# Mutating a minibinder against bacterial RNA 2',3'-cyclic phosphodiesterase

The surface this binder covered on bacterial RNA 2',3'-cyclic phosphodiesterase consisted mostly of strands and their adjoining loops, with basic side chains scattered among aromatic and aliphatic ones.

Target sequence: MGLRCFISLELSEELKRNIYVCVEKLKATRADVKWVRTENLHLTLKFLGDTTEELLKSVHERLISLSRAHNRFSLQVSGAGAFPNIKYPRVIWLGVRDSEEIIKLQHDIDESMAGLGFKRDEKQFAPHLTVGRMKSLKNMGLLIKELATLKEADFGKIEVINITLMKSELKPGGAEHFKLSEIPIGKER

Starting binder, 63 residues: MDDYLDIKDPAKRKEYFRLFKRLDKATDAIDAMGGDLSGPDASPDEPYRQYNATIDAYNKLLA

All structures and binding effects here were computed, not measured.

The binder met the target with an N-terminal loop, two helices and the long loop connecting them. Each candidate was built from the best design so far, the incumbent, and compared with it. Mutated positions always refer to the binder.

## G to Q at position 39

Changing G to Q at position 39 raised predicted affinity greatly. The glycine, in the connecting loop, had only grazed target H128, whereas glutamine lay against target T44 and F125. Filling that space probably outweighed the loss of a backbone hydrogen bond from binder G34 to target H177. This candidate became the incumbent.

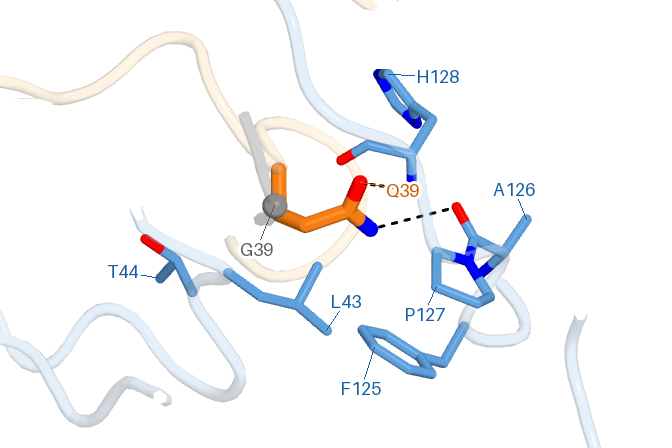
G to Q at position 39, with the old residue gray, the new side chain orange and target residues, including T44 and F125, blue. In every panel, a dashed line is a polar contact in that particular model; the description keeps to bonds found in a majority of the models.

## F to I at position 20

With F to I at position 20 in place, predicted binding was far weaker than the incumbent's. From helix 1, the phenylalanine had contacted target R90 and the stretch from M134 to L137, while its backbone hydrogen-bonded to R90. The candidate could not be placed reliably on the target. A smaller, branched side chain presumably could not replace the broad ring.

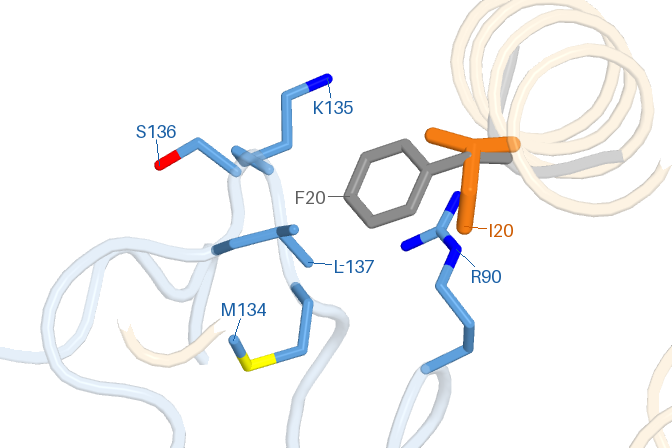
F to I at position 20, overlaid on the earlier pose beside target R90 and M134 to L137.

## S to N at position 38

On introducing S to N at position 38, we saw tighter predicted binding. Serine in this loop had hydrogen-bonded to the backbone of target H42. Asparagine reached the backbones of both H42 and T130, suggesting that its amide could bridge a gap too wide for a hydroxyl. The backbone of binder A32 also gained a bond to target R4. The mutation was carried forward.

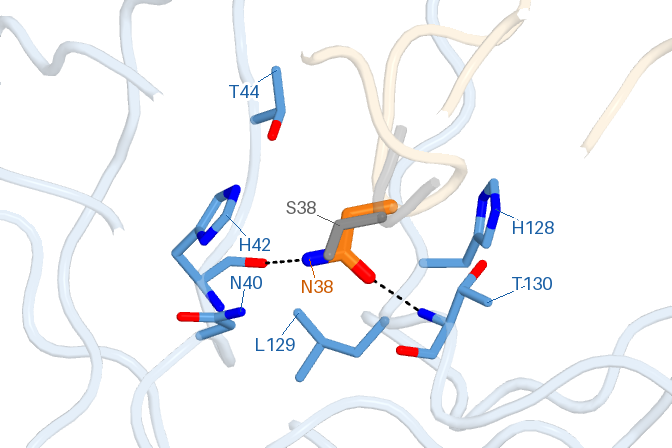
S to N at position 38, with target H42, T44 and T130.

## P to A at position 40

Introducing P to A at position 40 left predicted affinity about unchanged. Proline had brushed target F125, and alanine made only glancing contacts there and with nearby residues. Neither seemed to contribute much from this loop position, and the incumbent stayed.

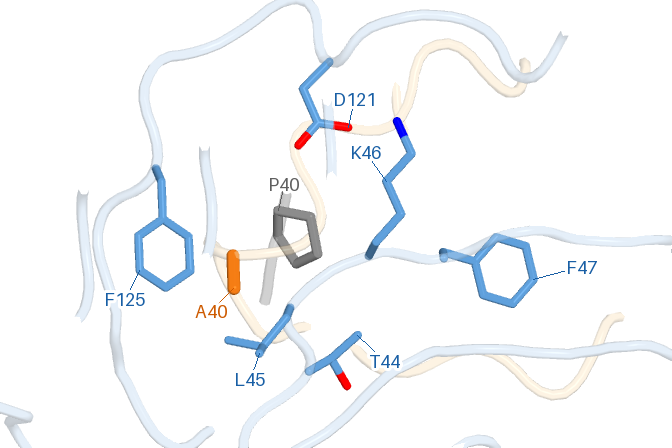
P to A at position 40, near target T44, D121 and F125.

## T to D at position 27 and N to E at position 52

For predicted binding, T to D at position 27 with N to E at position 52 was very harmful. Both new acids formed salt bridges, D27 on helix 1 with target R90 and E52 on helix 2 with target K123. However, target R133 lost its hydrogen bond from binder T27 and its salt bridge with binder D28. Disturbing that network may have cost more than the new pairs returned, though neither mutation was tested alone.

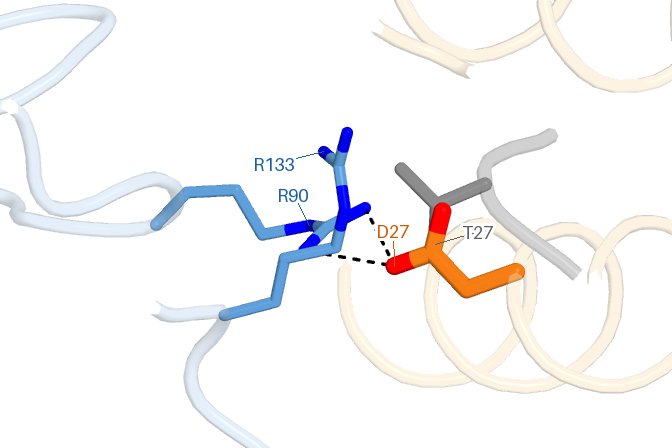
T to D at position 27, with target R90 and R133.

## A to N at position 42

The binder bearing A to N at position 42 was predicted to stick worse than the incumbent. Alanine had rested against target D121 and K123 and made a backbone-to-backbone hydrogen bond with E122. Asparagine kept only the D121 contact. Away from this loop, binder T27 and D28 also lost their polar links to the target, so the cost may not have been purely local.

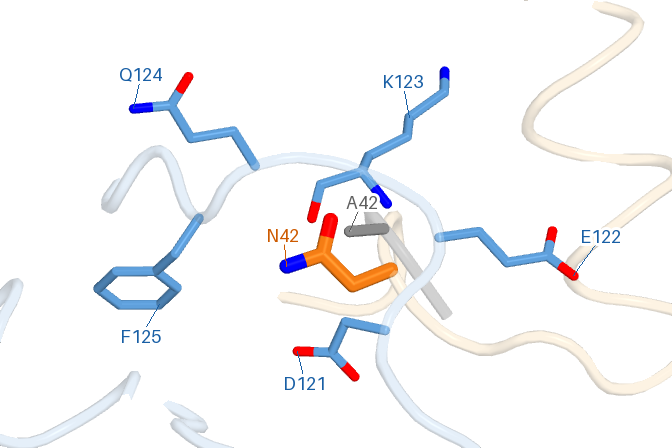
A to N at position 42, beside target D121, E122 and K123.

## L to V at position 23 and N to E at position 38

Together, L to V at position 23 and N to E at position 38 lowered predicted affinity sharply. Valine still touched target R90, as leucine had. Glutamate lay against target H42 and bonded to T130 through its own backbone, but asparagine's two-way bridge was gone. Binder T27 and D28 also lost bonds to target R133. Either mutation could have contributed.

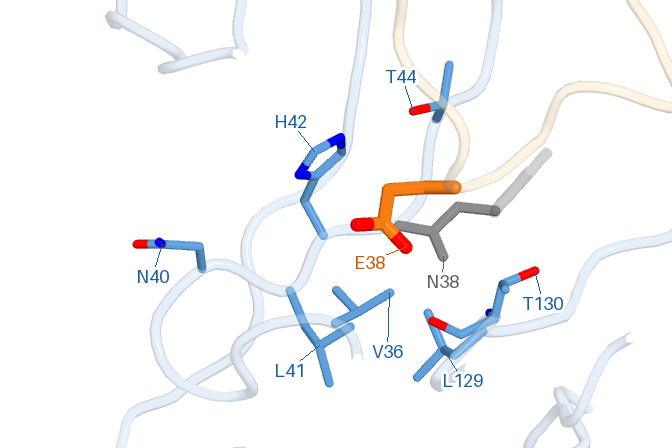
N to E at position 38, with target H42 and T130.

## T to L at position 27 and Q to G at position 39

With T to L at position 27 and Q to G at position 39, modelled binding was weaker than the incumbent's. Leucine stayed against target R133 but had no hydroxyl to bond with it. Glycine gave up glutamine's packing around target T44 and F125. That fitted the earlier result at position 39, although leucine's share could not be separated.

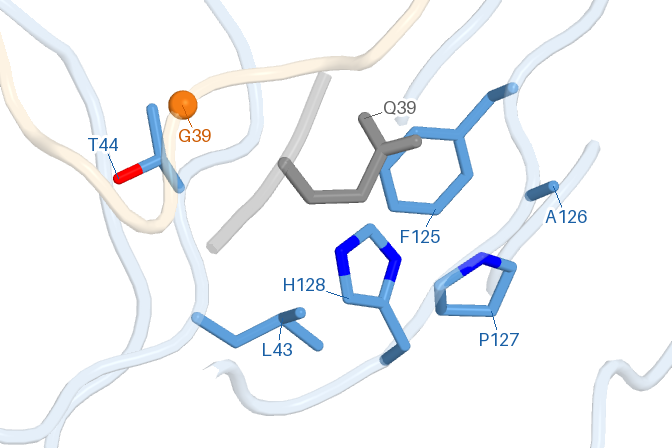
Q to G at position 39, with target T44, F125 and A126.

## D to F at position 45 and I to M at position 55

When D to F at position 45 and I to M at position 55 went in, the prediction was tighter binding. The loop aspartate had hardly reached target F47, while phenylalanine settled against F47 and L48. On helix 2, methionine kept isoleucine's contact with target F83 and added P84. Broader nonpolar contact plausibly explained the gain, but the credit belonged to the pair. Both entered the incumbent.

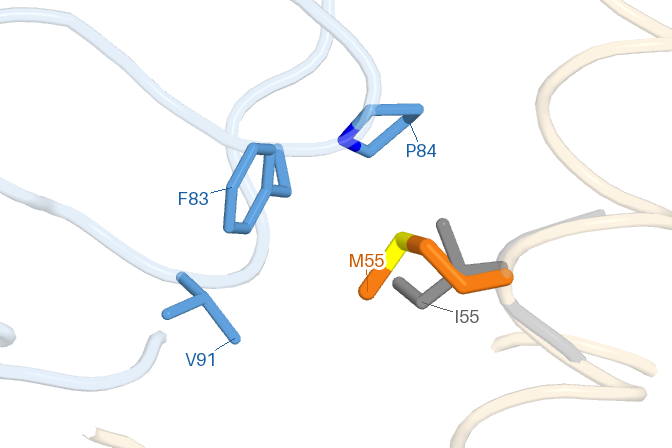
I to M at position 55, with target F83, P84 and V91.

## D to P at position 6 and F to E at position 20

Introducing D to P at position 6 and F to E at position 20 greatly decreased computed affinity, and no dependable bound arrangement emerged. In the incumbent, binder D6 had a salt bridge to target K87 and a backbone hydrogen bond to Y88. Losing the binder's F20 ring was a likely factor, given the isoleucine result, but proline may have added to the damage.

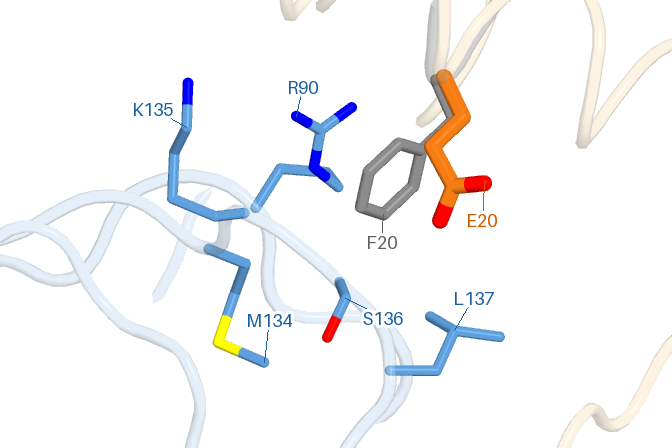
F to E at position 20, overlaid on the earlier pose beside target R90 and M134 to L137.

## A to N at position 42, on the updated incumbent

Retried on this incumbent, A to N at position 42 was harmful to predicted binding. This time asparagine preserved the backbone bond to target E122, added a hydrogen bond to D121 and touched K123. The contacts did not explain the decline, and alanine stayed.

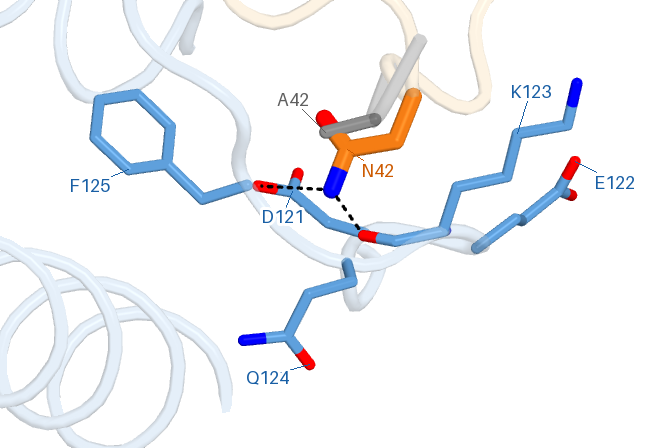
A to N at position 42, along target D121 to F125.

## D to I at position 6 and R to A at position 49

The candidate carrying D to I at position 6 and R to A at position 49 was expected to hold the target less well than the incumbent. Neither replacement kept a steady contact. Salt bridges from binder D6 to target K87 and from binder R49 to target E122 disappeared, as did binder Y48's packing against target F47. The charge pairs probably helped, though their separate worth remained unknown.

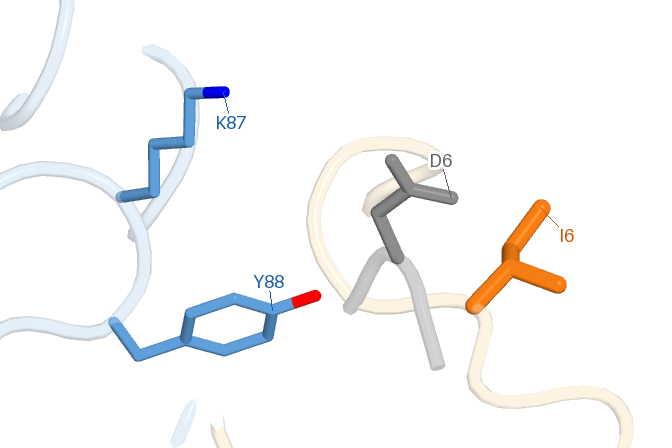
D to I at position 6, with target K87 and Y88.

## L to E at position 37

Changing L to E at position 37 cut predicted affinity severely. Leucine had nestled against target V91, T130 and R133, with its backbone bonded to H128 and T130. The candidate adopted a different pose, with glutamate against target F47. The original site probably could not accommodate a charge in place of the nonpolar side chain, even with an arginine nearby.

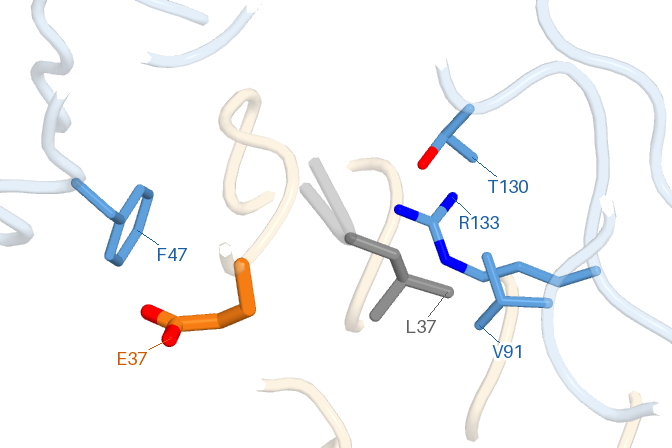
L to E at position 37, with target F47, V91, T130 and R133.

## D to A at position 41 and A to N at position 42

With D to A at position 41 and A to N at position 42 in place, predicted binding roughly matched the incumbent's. Position 41 only skimmed target K123 either way, while asparagine kept the D121 and E122 contacts and added K123. Since asparagine alone had hurt, the mutation at 41 may have offset it, but the contacts did not show how. Neither was kept.

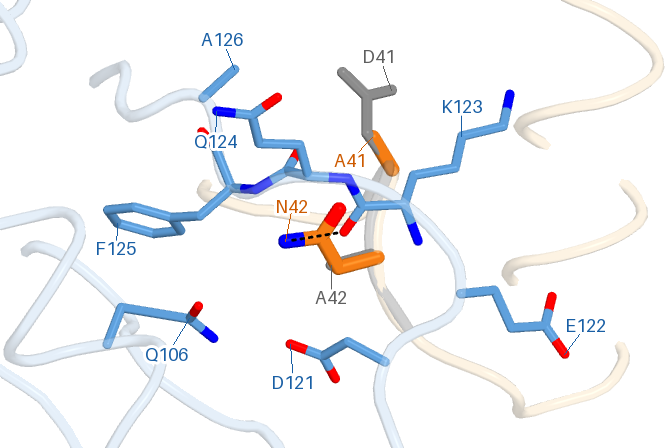
D to A at position 41 and A to N at position 42, near target D121, E122 and K123.

## M to Y at position 55

Putting in M to Y at position 55 gave much looser predicted binding. Tyrosine retained target F83 but lost P84, and binder Y16 came away from target Y88. A rigid, bulky ring probably fitted this patch less well than either aliphatic residue seen there.

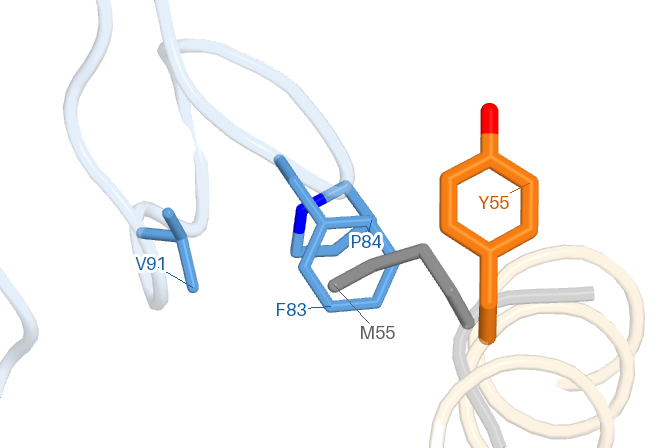
M to Y at position 55, with target F83, P84 and V91.

## L to F at position 23

Introducing L to F at position 23 left computed affinity essentially where it was. The ring kept target R90 and reached V91, but binder L37 lost its own V91 contact and binder D24 lost a salt bridge to target R133. This looked like an even trade, and leucine stayed.

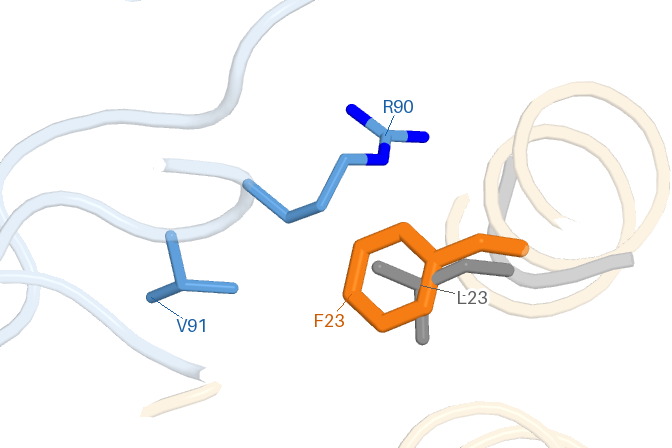
L to F at position 23, with target R90 and V91.

## N to Y at position 38

For modelled binding, N to Y at position 38 was highly damaging. Tyrosine abandoned the backbones of target H42 and T130 in favor of D121 and K123. Its binder neighbors suffered too: D36 lost its bond to target H42, and L37 lost target V91 and H128. The ring was probably too large for asparagine's site and displaced the loop.

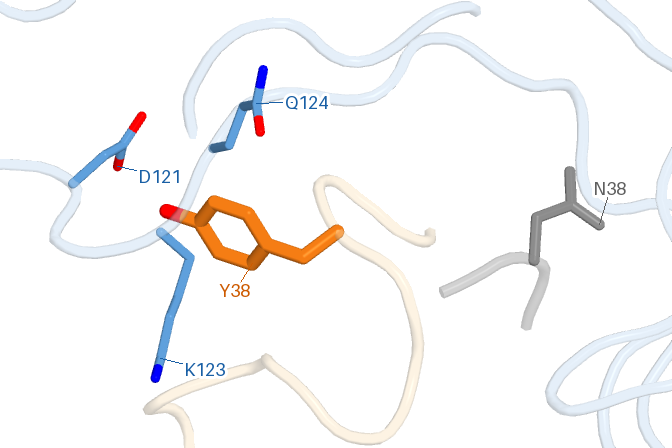
N to Y at position 38, with the old binder overlaid on the new pose near target D121 and K123.

## Q to H at position 39

The binder bearing Q to H at position 39 was predicted to stick about as well as the incumbent. Histidine preserved glutamine's packing against target T44 and F125 and its hydrogen bond to D121. Added bonds to target Q106 and the L45 backbone brought no clear benefit, suggesting that either polar side chain filled the space adequately. Glutamine stayed.

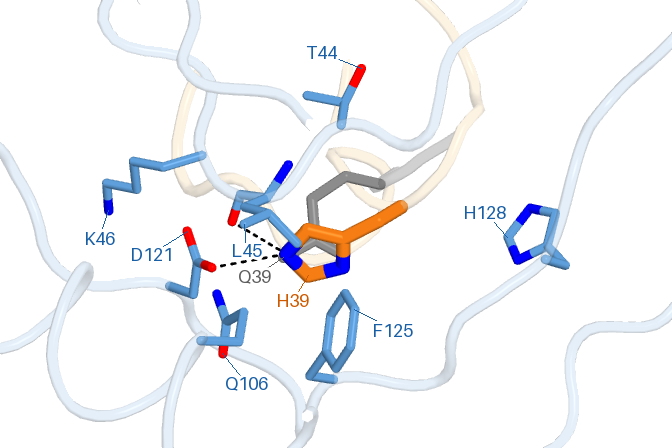
Q to H at position 39, with target T44, L45, Q106, D121 and F125.

## The final design and what this target wants

The best design combined G to Q at position 39, S to N at position 38, D to F at position 45 and I to M at position 55. It was predicted to bind far better than the start, with a confidently modelled interface.

Final sequence: MDDYLDIKDPAKRKEYFRLFKRLDKATDAIDAMGGDLNQPDASPFEPYRQYNATMDAYNKLLA

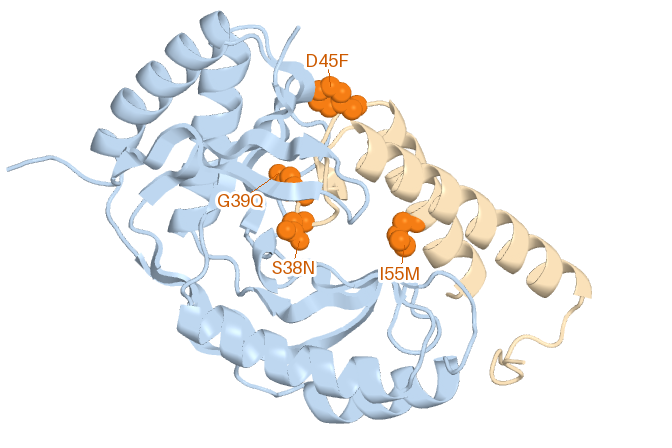
The final complex, with the target pale blue, the binder pale orange and side chains that differ from the start as orange spheres.

The predictions favor two nonpolar anchors on the binder: an aromatic F20 against target R90 and M134 to L137, and L37 against target V91 and T130. In the connecting loop, they favor a compact amide at 38 to bridge target backbone groups, glutamine or histidine at 39, and alanine at 42. Binder F45 and M55 are favored as a pair, covering the target's F47 and F83 patches.

Around those positions, the predictions support keeping binder T27 and the acids facing target R133 and K135, along with the salt bridges from binder D6 and R49. They tolerate alanine at 40 and phenylalanine at 23. They argue against removing the ring at 20, putting an acid at 37, or forcing tyrosine into 38 or 55, and they give little reason to trade an established network for a new contact.